NusB is a bacterial protein that takes part in transcription antitermination, and here it is the target of a 76-residue helical minibinder.

Target sequence: MPSKADPKTEAQAKTKAKPKAEASSSAPAKKRPRAKSKLPLAQRRKARTLIMQALYQWHISESDPLVIEAQFHEQNGGKIDWEYFAEVFLEIPKQQEILDHHISPLLDRELKSLDPVERALLYLGTFELANRIDVPYRVVINECVELAKTFGATESHKYINGVLDKLAVTLRPVEQASK

Starting binder: MDLEEAVRGMSADELRRFLFRLQRSFFQERRAEVKAGRRGSRGSRRSRRRFRREELERAFNQFMQMIAEVLREKRR

Structure prediction before any mutation:
Amino acid sequence: MPSKADPKTEAQAKTKAKPKAEASSSAPAKKRPRAKSKLPLAQRRKARTLIMQALYQWHISESDPLVIEAQFHEQNGGKIDWEYFAEVFLEIPKQQEILDHHISPLLDRELKSLDPVERALLYLGTFELANRIDVPYRVVINECVELAKTFGATESHKYINGVLDKLAVTLRPVEQASK
Amino acid sequence: MDLEEAVRGMSADELRRFLFRLQRSFFQERRAEVKAGRRGSRGSRRSRRRFRREELERAFNQFMQMIAEVLREKRR
Repeated sequence: MPSKADPKTEAQAKTKAKPKAEASSSAPAKKRPRAKSKLPLAQRRKARTLIMQALYQWHISESDPLVIEAQFHEQNGGKIDWEYFAEVFLEIPKQQEILDHHISPLLDRELKSLDPVERALLYLGTFELANRIDVPYRVVINECVELAKTFGATESHKYINGVLDKLAVTLRPVEQASK
Repeated sequence: MDLEEAVRGMSADELRRFLFRLQRSFFQERRAEVKAGRRGSRGSRRSRRRFRREELERAFNQFMQMIAEVLREKRR
């Protein structure tokens, strides 16, 4: 009973990543207090790029963040800070109302009407400013501005910079005072 | 069969994966353009690249929105 189902499953074995990863349900492991990222900063920068893209997808498709996260993990190889990706991307939708309260007063239009790349970057930047004090606010802003230069519309980076600068005043007062 | 009709014939799961592939491909090309320095060529070329980028982004967003609308309809 070699059940050589294997040949067919071998072809599908390429998808084994999906079943094994999901079976782990290792969401809790992401809470490890390991901020001493031993992972190079490049891996976190790659994670931010993917977070922006995942937020874009979330906004456009309104799909379940867990489904989106699984798809990004399955479809992307290389050295990526997946712990940071999951911590940030899965939490942002849960905090949408809180983030909207921070962002909306600074906009001259509705969040929903923003370019999807700009919206994704405002969510990412605001979340990091509010919840990741281990990341200096200048780094948060610079990384979002660089993503806007690469993926956004021609003037998006100026817009992102302006909104996040204002947010840093209110969300990082201690860090601002030590300038 | 036009593009919208083809999209409407796809399952919700197929549409979700299609959205992902389209988005990934578009952003990968954007990153490659920046990395290759194509945006930094001559001034006249920079003006044309700016117009092209804006038009492509607008068309891409419209297409993604259409796919997303169909996807939402299939989930109801």

The site on NusB is mostly helical. It runs from Gln53 and Tyr56 past Ile60 to a polar loop holding Glu62 and Ser63, and includes patches around Phe72, Pro116 and Phe151. The binder meets it with its second and third helices. Each design makes substitutions in the reference, the best binder so far, and is compared with it. All structures, gains, losses and neutral effects are computational estimates, not measurements.

## Design 1: Q23Y

Gln23, in the binder's second helix, hydrogen-bonds to the backbone of target Gln53 and rests against target Tyr56 and Gln57. With tyrosine here, predicted binding is much weaker. The binder can no longer be placed reliably, perhaps because the ring is too bulky for this spot.

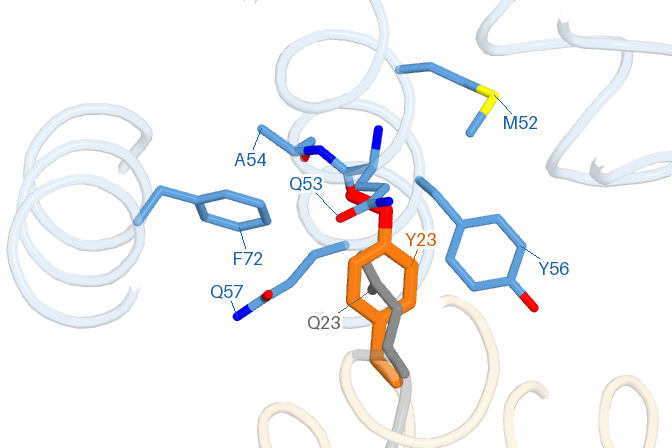
Q23Y near target Gln53, Tyr56 and Gln57, with the old side chain gray, the new one orange and target residues blue. These views use one predicted model apiece and draw its polar contacts as dashes; the discussion ignores those that don't recur across predictions.

## Design 2: L19N

Binder Leu19, in the same helix, only grazes target Gln57, Ile60 and Ser61. The asparagine design ranks far lower. Asn19 no longer reaches Ile60, and the binder's hydrogen bonds to target Gln71 and Thr154 disappear. Even a light nonpolar contact may help to seat the helix.

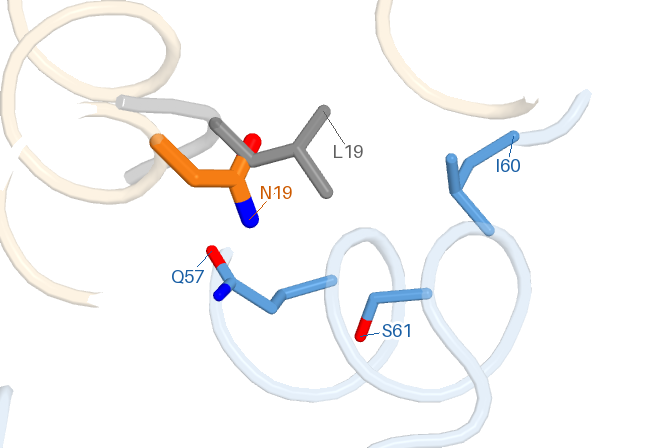
L19N with target Gln57, Ile60 and Ser61.

## Design 3: M64Y+Q65V

In the binder's third helix, Met64 and Gln65 both brush target Ile60, and Met64 also brushes target Tyr56. Replacing them is predicted to diminish binding sharply. No dependable complex emerges. Tyrosine might crowd the interface and valine favors helices poorly, but their effects cannot be separated.

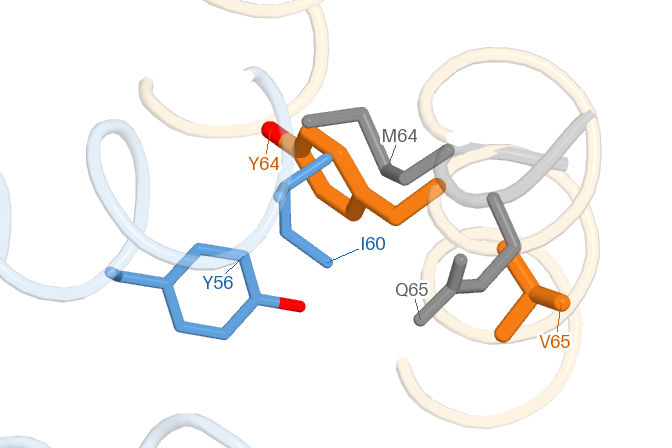
M64Y+Q65V beside target Tyr56 and Ile60.

## Design 4: Q23T+E54Q

Binder Gln23 bonds to the backbone of target Gln53, and binder Glu54, in the third helix, to target Thr154. Predicted binding is about unchanged. Thr23 keeps the contact with target Tyr56 and hydrogen-bonds to target Gln57, while Gln54 finds no lasting partner. Position 23 seems to accept a small polar residue more readily than a ring. The starting binder remains the reference.

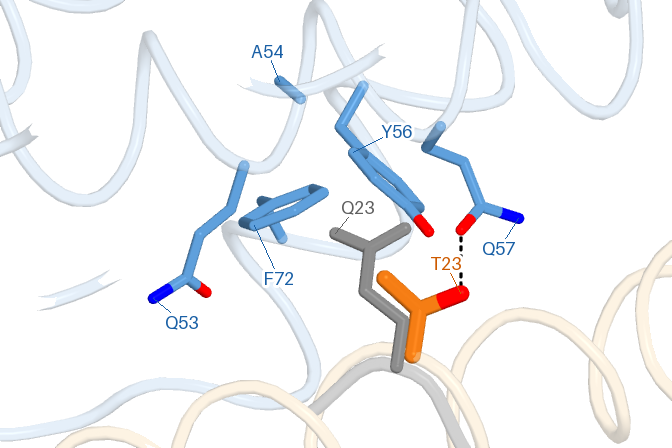
Q23T with target Gln53, Tyr56 and Gln57.

## Design 5: F27L+M64L

Binder Phe27, in the second helix, nestles among target Gln53, Tyr56, Val117 and Phe151, while binder Met64 lies lightly against target Tyr56 and Ile60. The double leucine design ranks far lower, and its placement is uncertain. Leucine may underfill the space of the aromatic ring, though M64L could also be responsible.

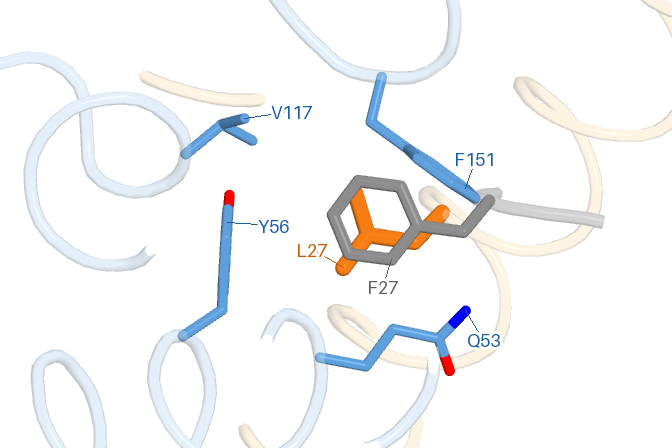
F27L among target Gln53, Tyr56, Val117 and Phe151.

## Design 6: F20L+F60L

Phe20, in the binder's second helix, lies against target Gln71, Phe72 and Gln75, and Phe60, in its third, skims target Tyr56. Predicted binding is weaker with both leucines. Leu20 keeps the same neighbors, Leu60 loses touch, and binder Arg75 gives up its hydrogen bonds to target Ser61 and Ser63. The smaller side chains may support the helices less well.

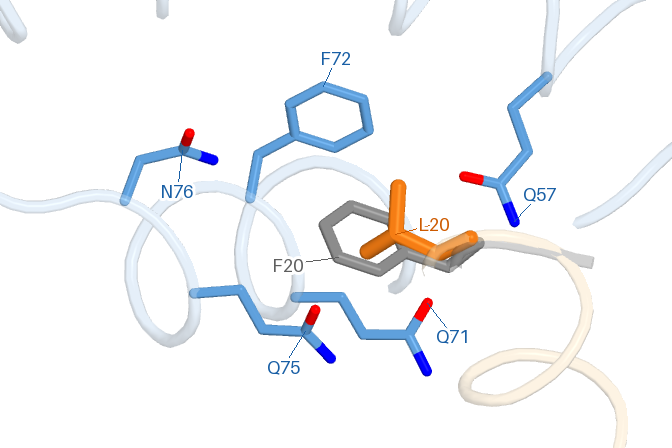
F20L with target Gln71, Phe72 and Gln75.

## Design 7: F20L

Here binder Phe20, the partner of target Gln71, Phe72 and Gln75, is replaced alone. The design ranks far lower. Leucine touches the same residues, but contacts with target Gln57 and Glu62 lapse elsewhere. A flat ring may cover this patch better, although the contacts do not explain why the drop exceeds that of design 6.

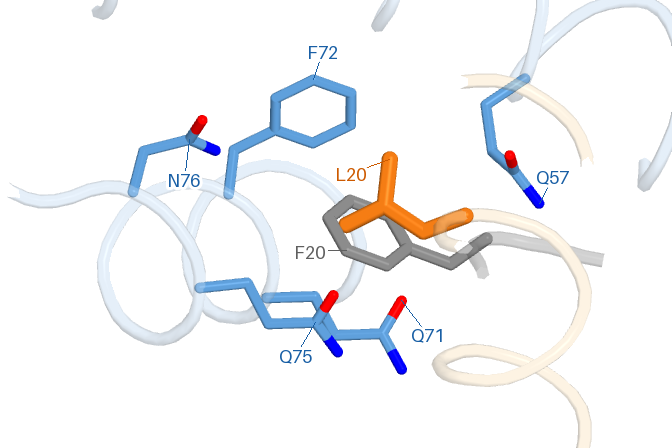
F20L beside target Gln57, Gln71, Phe72 and Gln75.

## Design 8: F20L+N61M

The same substitution is paired with one at binder Asn61, a third-helix residue that hydrogen-bonds to target Tyr56. The pair ranks level with the reference and is not kept. Met61 only grazes Tyr56, and binder Arg17 gains a salt bridge to target Glu74. Compared with design 7, N61M appears to offset the leucine, possibly through a shift in seating, so the ring at position 20 is not indispensable.

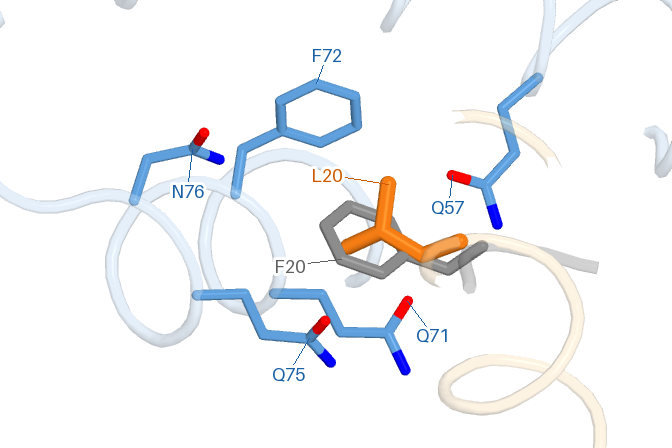
F20L near target Gln71, Phe72 and Gln75.

## Design 9: F20M

Methionine takes the place of binder Phe20 against target Gln71, Phe72 and Gln75. It is predicted to diminish binding. Met20 retains these contacts, while binder Gln23 trades its packing on target Gln57 for Gln53. A flexible chain may fit less snugly than the ring.

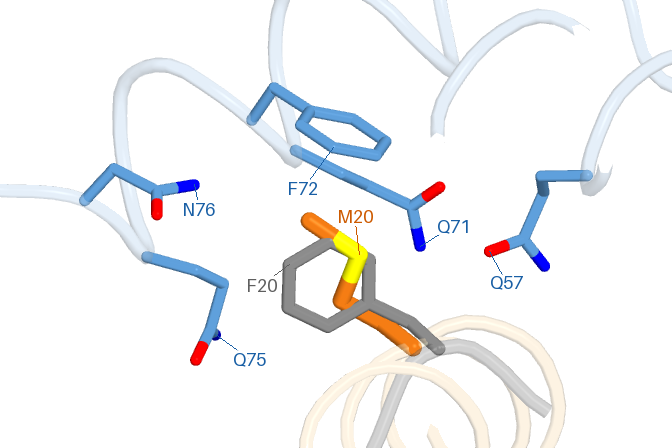
F20M with target Gln71, Phe72 and Gln75.

## Design 10: F20M+E54Q

This design alters both binder Phe20, on the patch around target Phe72, and binder Glu54, which bonds to target Thr154. Predicted binding is weaker. Met20 now misses target Gln75, and Gln54 merely brushes Thr154. The result resembles that of F20M alone, suggesting that E54Q matters little.

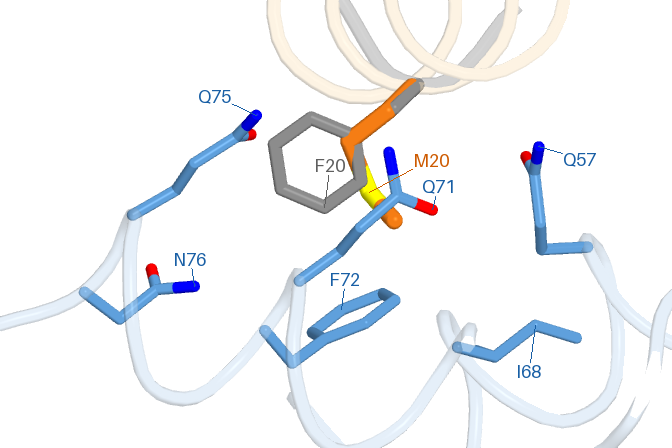
F20M near target Ile68, Gln71, Phe72 and Gln75.

## Design 11: R58A+Q65Y

In the binder's third helix, Arg58 has no stable contact with NusB, and Gln65 just reaches target Ile60. Predicted binding is stronger, and this design becomes the reference. Tyr65 hydrogen-bonds to target His59 and covers target Ile60 and Pro116, which binder Asn61 now also touches. A ring with a hydroxyl plausibly suits this mixed polar and nonpolar surface. Ala58 makes no contact but could contribute by stabilizing the helix.

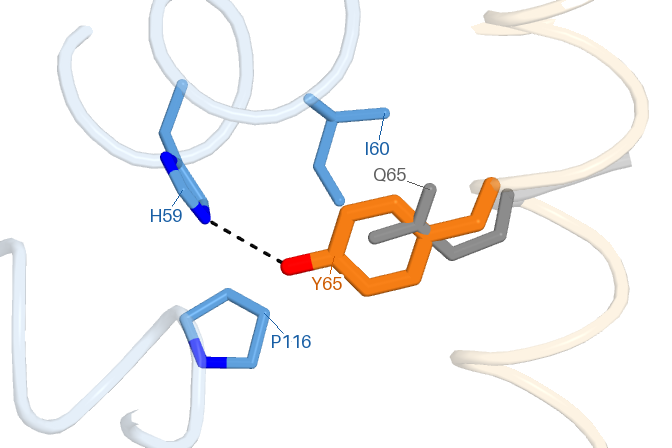
Q65Y with target His59, Ile60 and Pro116.

## Design 12: M64I+R72Y

Binder Met64 lightly touches target Tyr56 and Ile60, while binder Arg72, later in the third helix, bonds to the Ile60 backbone and lies against target Glu62. The design ranks far below the new reference. Ile64 packs against Ile60, but Tyr72 hardly reaches Glu62, and the binder's hydrogen bonds to target His59 and Asp115 are lost. Removing a positive charge beside a glutamate is a plausible cause, although the branched isoleucine may also disturb the helix.

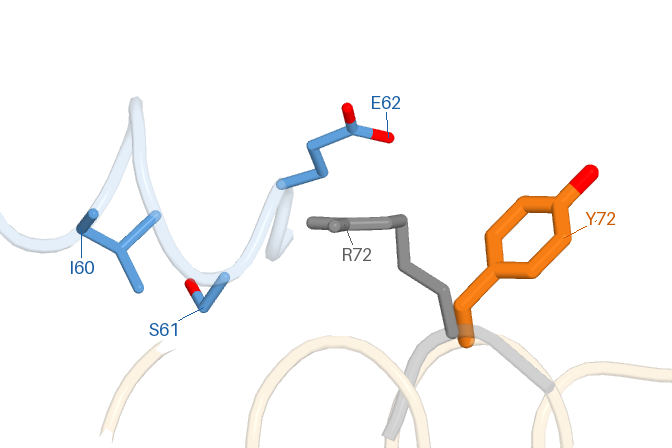
R72Y beside target Ile60, Ser61 and Glu62.

## Design 13: A68G

The methyl group of binder Ala68, in the third helix, sits against target Ile60. Removing it is predicted to boost binding, and Gly68 joins the reference. Glycine only skims target Ile60 and Ser61, but binder Leu19 and Gln23 now pack against target Gln57. Although glycine usually destabilizes helices, the extra room may let the binder settle closer.

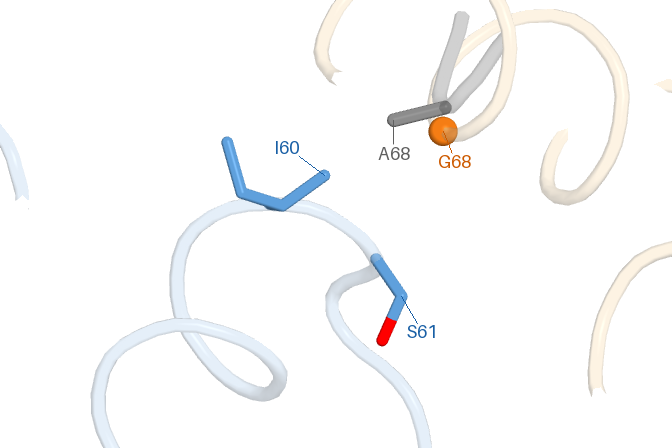
A68G with target Ile60 and Ser61.

## Design 14: A6K+R16E

Ala6, in the binder's first helix, has no regular contact with NusB, and Arg16, in its second, leans on target Val67. This design ranks higher, and both substitutions are carried forward. Glu16 hydrogen-bonds to target Ser63 and forms a backbone hydrogen bond with target Gln71, while binder Gln23 loses its bond to target Gln53. A carboxylate is a good partner for a serine hydroxyl, which may explain the gain, though an indirect effect of Lys6 cannot be excluded.

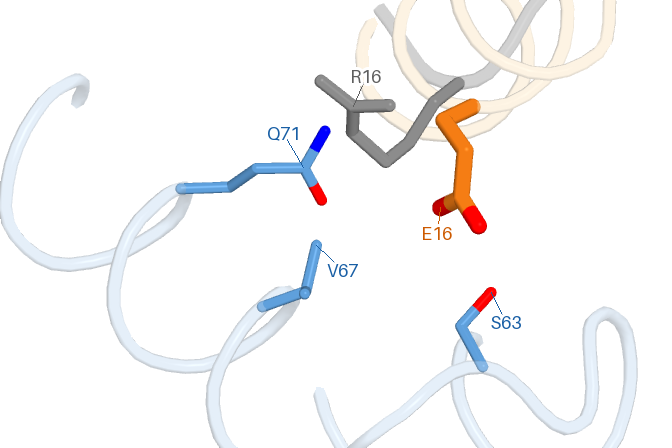
R16E with target Ser63, Val67 and Gln71.

## Design 15: R30M+R53G

Binder Arg30, in the second helix, lies on target Phe151 and bonds to the backbone of target Gly152, whereas binder Arg53, in the third, has no steady partner. Predicted binding hardly moves, and the reference stays. Met30 keeps the Phe151 contact without the hydrogen bond, and Gly53 makes no contact, suggesting that the nonpolar stem of Arg30 does most of its work.

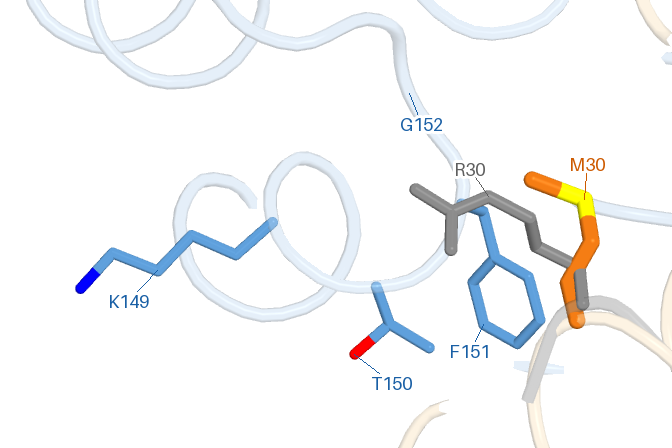
R30M near target Thr150, Phe151 and Gly152.

## Design 16: R72K

Binder Arg72 forms a salt bridge with target Glu62 and a hydrogen bond to the backbone of target Ile60. The lysine design ranks about the same and is not adopted. Lys72 preserves the salt bridge but not the backbone bond, so the charge appears to be the more important feature.

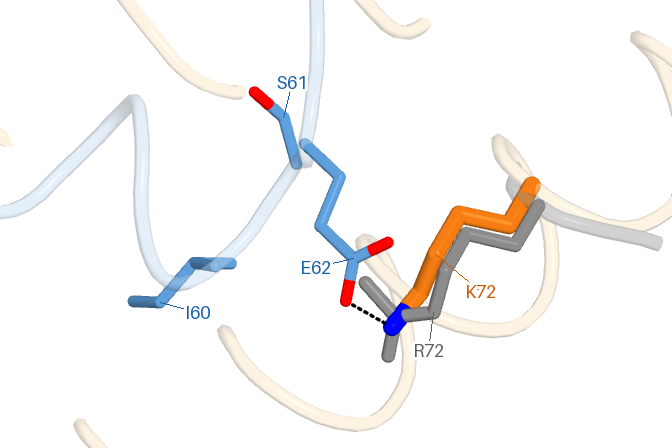
R72K with target Ile60, Ser61 and Glu62.

## The resulting binder and its site

The best binder overall is design 14, which carries A6K+R16E+R58A+Q65Y+A68G. It ranks far higher than the starting binder, and its interface is modelled with confidence.

Final binder: MDLEEKVRGMSADELERFLFRLQRSFFQERRAEVKAGRRGSRGSRRSRRRFRREELEAAFNQFMYMIGEVLREKRR

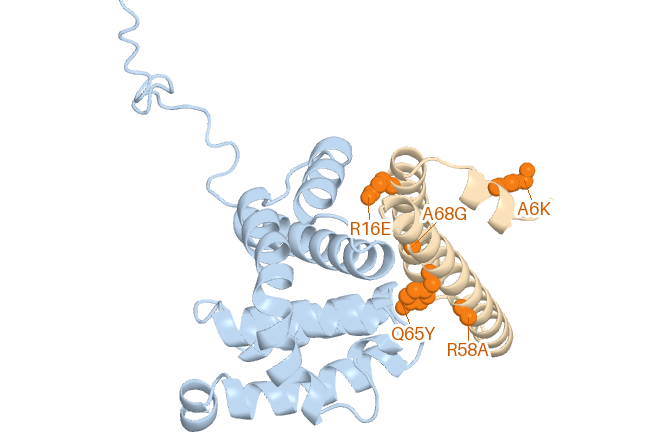
The final complex, with the target pale blue, the binder pale orange and side chains that differ from the start as orange spheres.

Along the binder's second helix, the predictions favor aromatic residues at position 20, against target Phe72, and probably at position 27, among target Tyr56, Val117 and Phe151. They favor leucine over asparagine at position 19, a modest polar residue at 23, and a long side chain at 30 to lie on target Phe151. Glutamate at position 16, facing target Ser63, belongs to a favorable pair.

Along the third helix, they favor tyrosine at position 65, reaching target His59 and Ile60, though it is tested only alongside R58A. Glycine is preferred at position 68, and arginine or lysine at 72, opposite target Glu62.

The substitutions to avoid are tyrosine at binder position 23, asparagine at 19, and leucine or methionine alone at 20. Every design that replaces binder Met64 also ranks far lower, but always with a second substitution, so keeping that methionine is a precaution only.